Fitting a minibinder to a YlbF family regulator

A surface that mixes hydrocarbon, aromatic rings and charge poses a chemical problem: a binder must cover the nonpolar parts without stranding polar groups away from water. The target here, a YlbF family regulator from a Lachnospiraceae bacterium, presented such a surface, mostly on helices. All structures were modelled, and every verdict on binding was a prediction from the modelled interface, not a measurement.

Target sequence, possibly a single domain: MSSIQKSTEDLIESVKSGAAYRRYRKCEKALKKYPGLSEKLDKLRGDIYRLYDGSNSEELLENTEELQRMYQEMHKIPEVNAYLEAETELILQVRNIYRRLVGEVGIEPPDM

Starting binder, three helices in 82 residues: SDAERLQRYREILDALQEAVDAIPDDNLSERAEAQKAIVSSLILFAMLRVDTGVGASLEDIERDVEGAAKGARVLRELLAAQ

Each candidate carried binder substitutions and was compared with the parent sequence, the best design up to that point.

1. Q7R, A34V and S41Y came together. Q7 had grazed target P109, A34 had rested on target Q68, and S41 had just reached target Y49 and Y71. This candidate's predicted binding was stronger than the starting binder's, and it became the parent sequence. R7 found no steady partner, V34 touched target Q68 and Y71, and Y41 packed against and hydrogen-bonded to target R45. The tyrosine plausibly filled space that serine left empty, but no substitution could be credited alone.

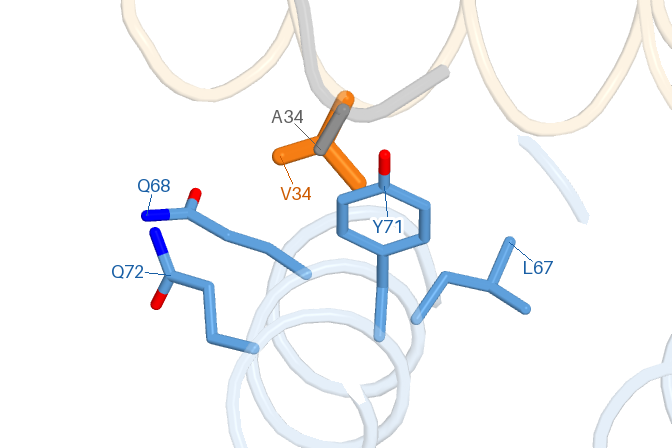
A34V near target Q68 and Y71, with the old side chain gray, the new one orange and target residues blue. Each close-up shows one of several predicted models, with close polar atoms joined by dashes; a bond that most other predictions lack is treated as absent in the text.

2. L44I changed a helix 2 leucine lying against target T88, I91 and L92. One would expect this candidate to bind more weakly than the parent sequence. Isoleucine kept the first two contacts but missed L92, probably because branching nearer the backbone altered its reach.

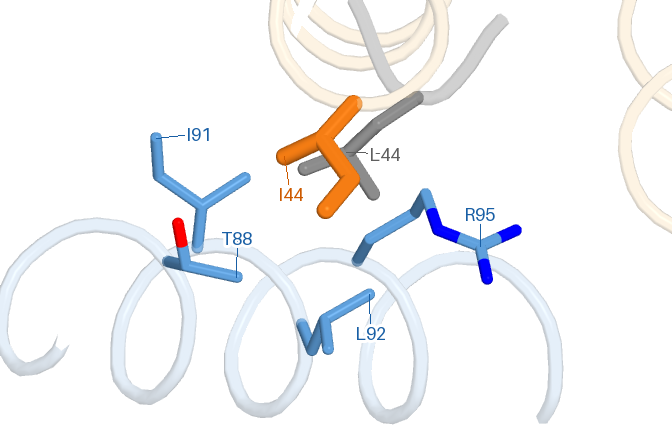
L44I with target T88, I91 and L92.

3. R10Q, Y41A and L42Y were combined. R10 had sat near the like charge of target R99, Y41 had engaged target R45, and L42 had leaned on target Y52. The predicted verdict was a severely impaired binder. No reliable binding arrangement emerged. Removing one ring and crowding in another could each have hurt, but their effects were inseparable.

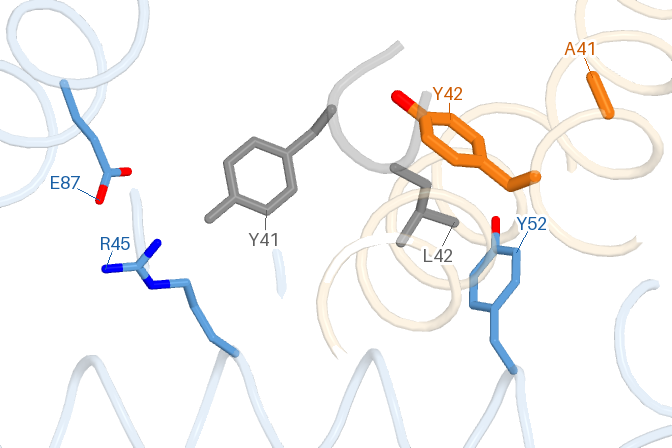
Y41A and L42Y laid onto the parent's pose, with target R45, Y52 and E87.

4. L42P replaced only the leucine against target Y52. The thing to know is that it greatly weakened the predicted interaction. The model could not place the binder with confidence. Proline lacks a backbone amide hydrogen and likely disrupted helix 2, so this said little about leucine's own contribution.

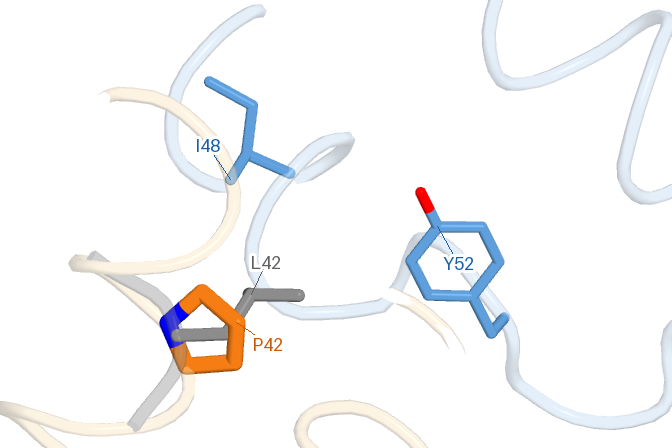
L42P with target I48 and Y52.

5. R63H altered a helix 3 arginine that packed on target Y49 and formed a salt bridge with target D53. Its modelled binding was weaker than the parent's. Histidine scarcely reached either residue; shorter and mostly neutral, it was presumably a poor partner for the carboxylate.

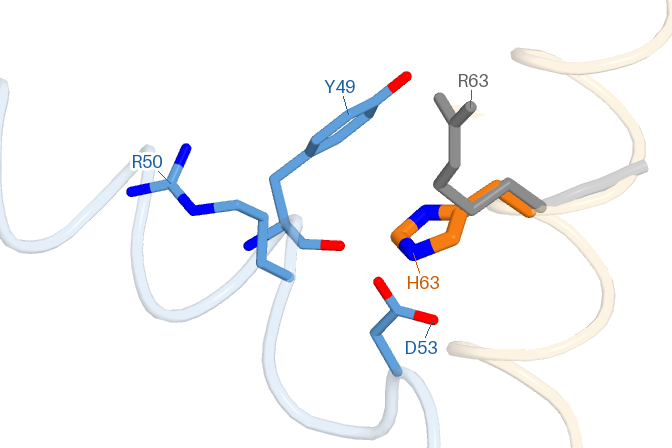
R63H with target Y49 and D53.

6. K70F replaced a helix 3 lysine that hydrogen-bonded to the backbone of target Y52 and S55 and lay along target N56, S57 and L60. Looser binding than the parent's was expected. Phenylalanine packed on target Y52, L60 and L61 but could donate no hydrogen bonds, and the new packing apparently failed to compensate.

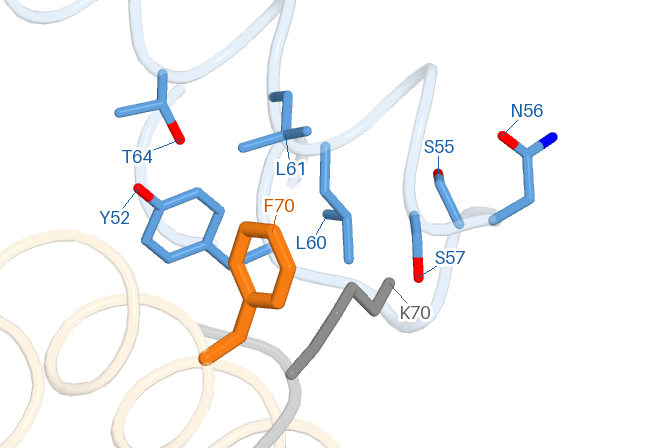
K70F with target Y52, S55, L60 and L61.

7. A3E changed a helix 1 alanine touching target D111. The computed verdict was an impaired binder. Glutamate made no lasting contact, perhaps because the neighboring aspartate repelled it.

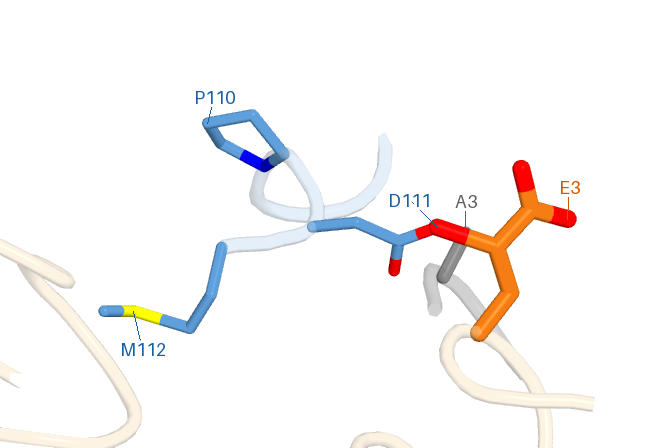
A3E with target P110, D111 and M112.

8. R10Q, L44T and F45S came together. R10 had been near target R99, L44 against target T88, I91 and L92, and F45 against target E87 and I91. The combination sharply weakened the predicted interaction. No dependable pose remained. Small polar side chains probably left the patch around target I91 poorly covered, though the blame could not be divided.

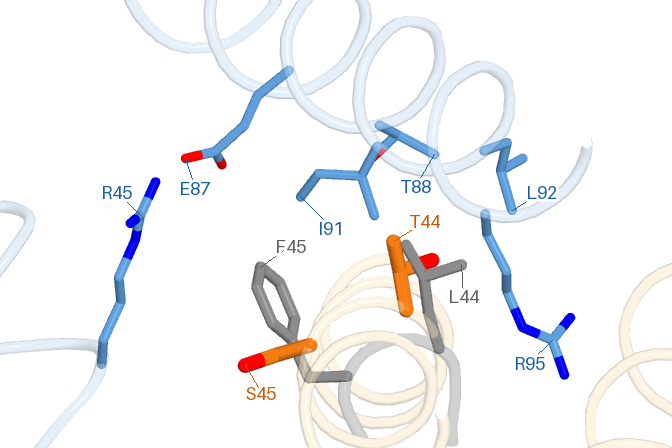
L44T and F45S with target E87, T88, I91 and L92.

9. A37D changed a helix 2 alanine resting on target Y71. Binding was computed to be weaker than the parent's. Aspartate still touched the ring, but likely paid for shedding water from its charge with no positive partner.

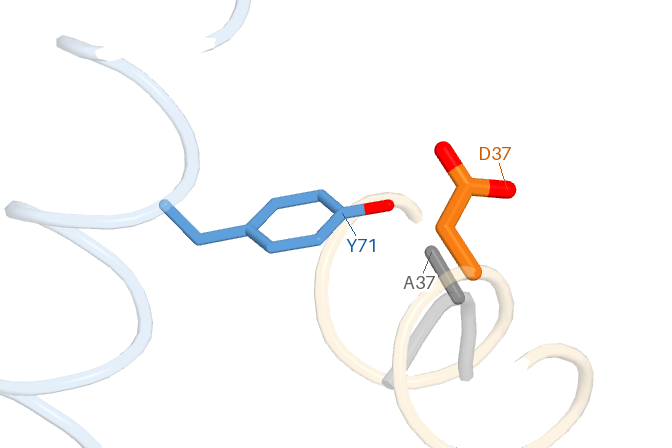
A37D with target Y71.

10. V34G removed the side chain lying on target Q68 and Y71. One would expect this candidate to bind much more tightly, and it became the parent sequence. Glycine only brushed target Q68, Y71 and Q72, while binder R31 gained hydrogen bonds to target Q68 and the backbone of target L61. Glycine usually destabilizes helices, but here it may have let the two proteins settle closer. Valine had evidently been dispensable, despite arriving in an improved candidate.

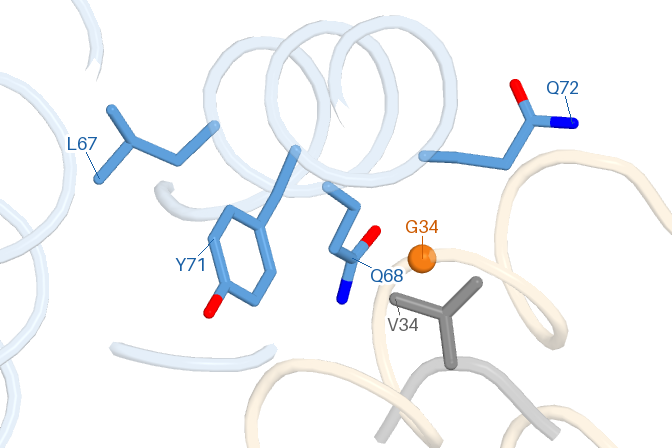
V34G with target Q68, Y71 and Q72.

11. A37L again changed the alanine on target Y71. The predicted verdict was an improved binder, and the substitution was carried forward. Leucine touched target Y71, Q72 and H75. Unlike aspartate, it offered more nonpolar surface without a charge to bury, which likely suited this aromatic neighborhood.

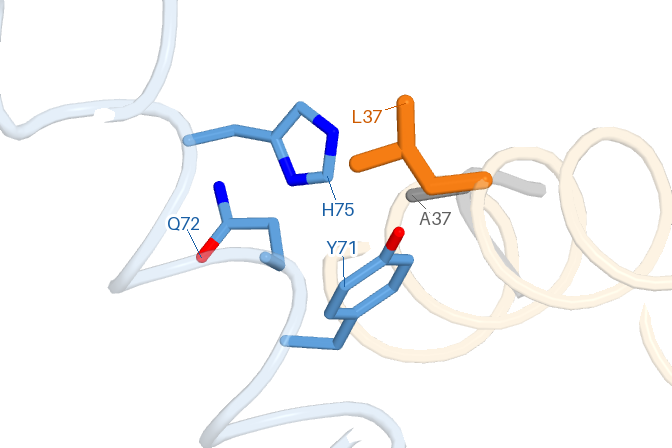
A37L with target Y71, Q72 and H75.

12. M47Q replaced a helix 2 methionine lying along target R95. It left the predicted interaction about the same, and the parent sequence stayed. Glutamine kept that packing and added a hydrogen bond to the arginine, but binder L44 lost target L92 and binder D51 lost its backbone hydrogen bond to target Y98. Gains and losses may have cancelled.

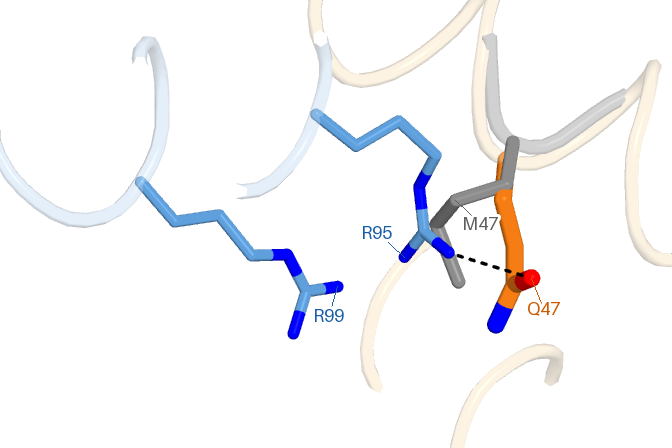
M47Q with target R95 and R99.

13. L44A shortened the leucine on target T88, I91 and L92. This candidate's predicted binding was far weaker than the parent's. The complex had no trustworthy pose. Together with the milder isoleucine result, this suggested that the patch needed both leucine's bulk and its shape.

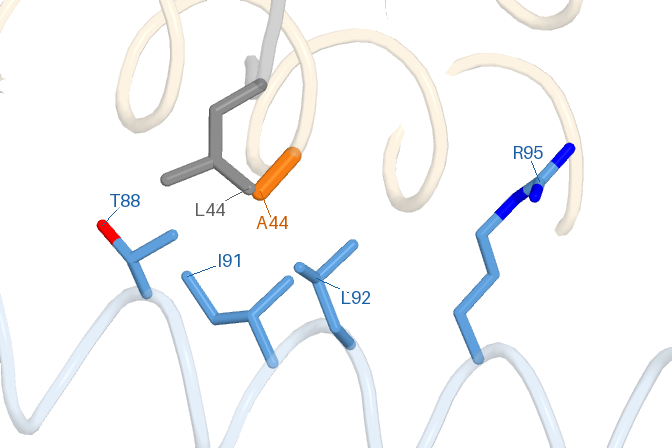
L44A with target T88, I91 and L92.

14. I38L changed a helix 2 isoleucine nestled among target I48, Y52, Q68 and Y71. Much weaker binding was expected. Leucine retained all but Y71. That loss alone hardly explained so large an effect, though shifting the branch may have spoiled a close fit.

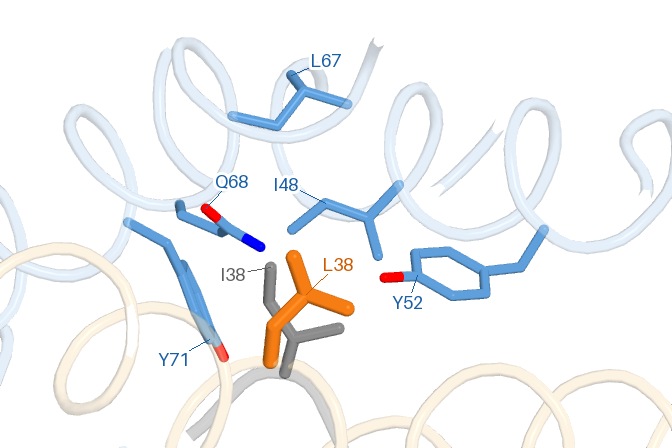
I38L with target I48, Y52, Q68 and Y71.

15. S1L, L42K and G71E were combined. S1 had grazed target M112, L42 had packed on target Y52, and binder G71 had just reached that same tyrosine. The modelled verdict was a badly impaired binder. No convincing pose was found. Crowding charges around the ring was a plausible cause, but no substitution was isolated.

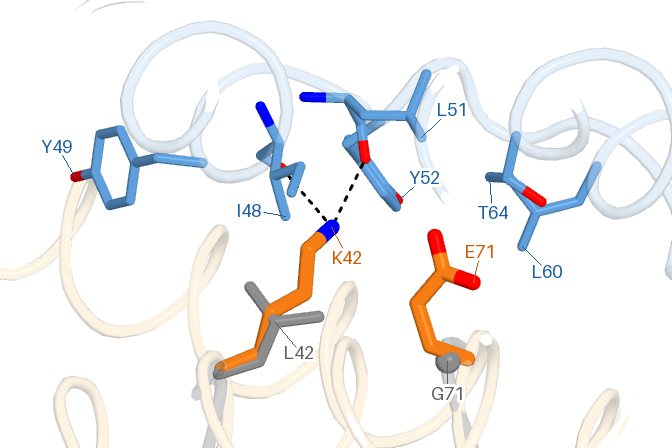
L42K and G71E with target I48, Y49, Y52 and L60.

16. Y41H replaced a tyrosine that now packed on target R45, I48 and Y71 and hydrogen-bonded to the backbone of R45. The change greatly weakened the predicted interaction. Histidine touched only target Y71, so a smaller ring apparently could not span the site. This single substitution supported a major role for the tyrosine.

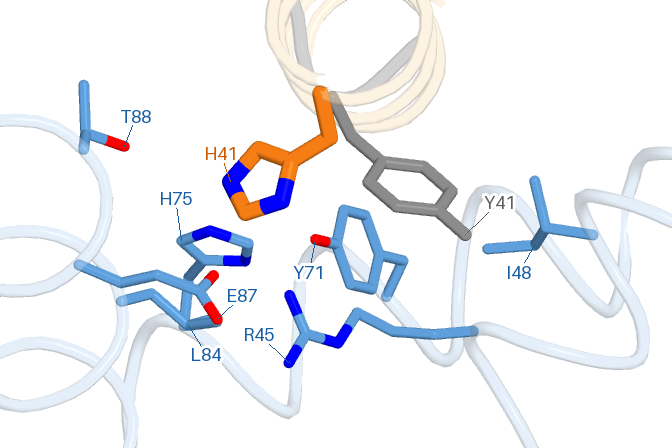
Y41H with target R45, I48 and Y71.

17. I38V trimmed the isoleucine among target I48, Y52, Q68 and Y71. Computed binding was weaker than the parent's. Valine kept every partner, probably filling the space less fully. Its smaller penalty than leucine's suggested that branching next to the backbone mattered here.

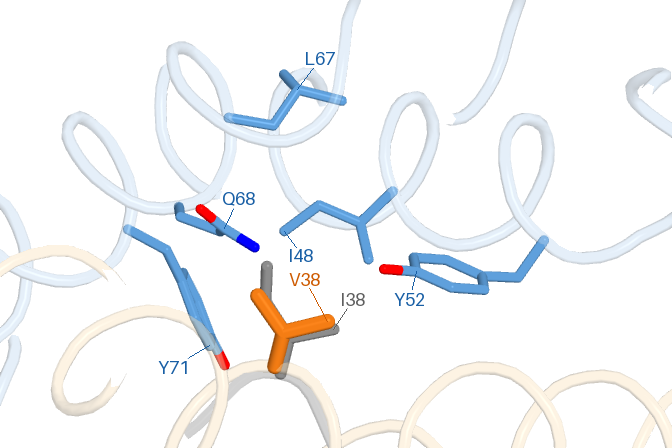
I38V with target I48, Y52, Q68 and Y71.

18. G67Y put a ring on helix 3, where glycine had barely reached target Y52. One would expect binding about as tight as the parent's, and the parent was retained. Tyrosine packed on target Y49, Y52 and D53 and hydrogen-bonded to D53. However, binder R63 lost its salt bridge to target D53 and binder D64 its hydrogen bond to target Y49, so the ring seemingly traded old interactions for new.

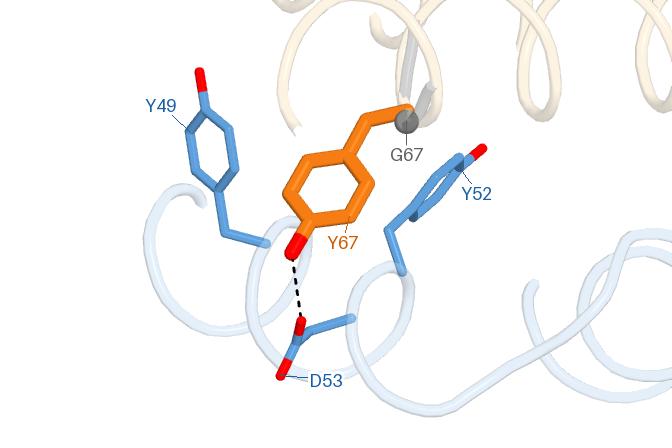
G67Y with target Y49, Y52 and D53.

The best design was candidate 11, differing from the start by Q7R, A34G, A37L and S41Y. Its interface was modelled with confidence, and its predicted binding was far stronger than the starting binder's.

Final sequence: SDAERLRRYREILDALQEAVDAIPDDNLSERAEGQKLIVSYLILFAMLRVDTGVGASLEDIERDVEGAAKGARVLRELLAAQ

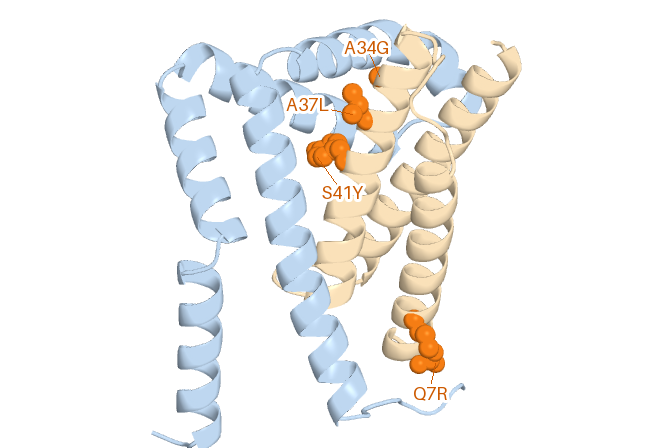
The final complex, with the target pale blue, the binder pale orange and side chains that differ from the start as orange spheres.

The predictions favored an interface carried by closely fitted side chains on binder helix 2: isoleucine at 38 among target I48, Y52, Q68 and Y71, tyrosine at 41 reaching target R45, and leucine at 44 over target T88, I91 and L92. Glycine was preferred to valine at binder position 34, and leucine to alanine at 37. Binder L42 and F45 added nonpolar cover, though their side chains were never cleanly tested.

Around this core, the predictions favored long positive side chains, with binder R63 pairing with target D53 and binder K70 bonding to the target backbone. Binder D14 and D51 met the target's arginines but were never varied. The computed results argued against acids at binder positions 3 and 37, proline within helix 2, and shrinking or reshaping 38, 41 or 44. Extra contacts at 47 and 67, which came with losses elsewhere, offered no predicted advantage.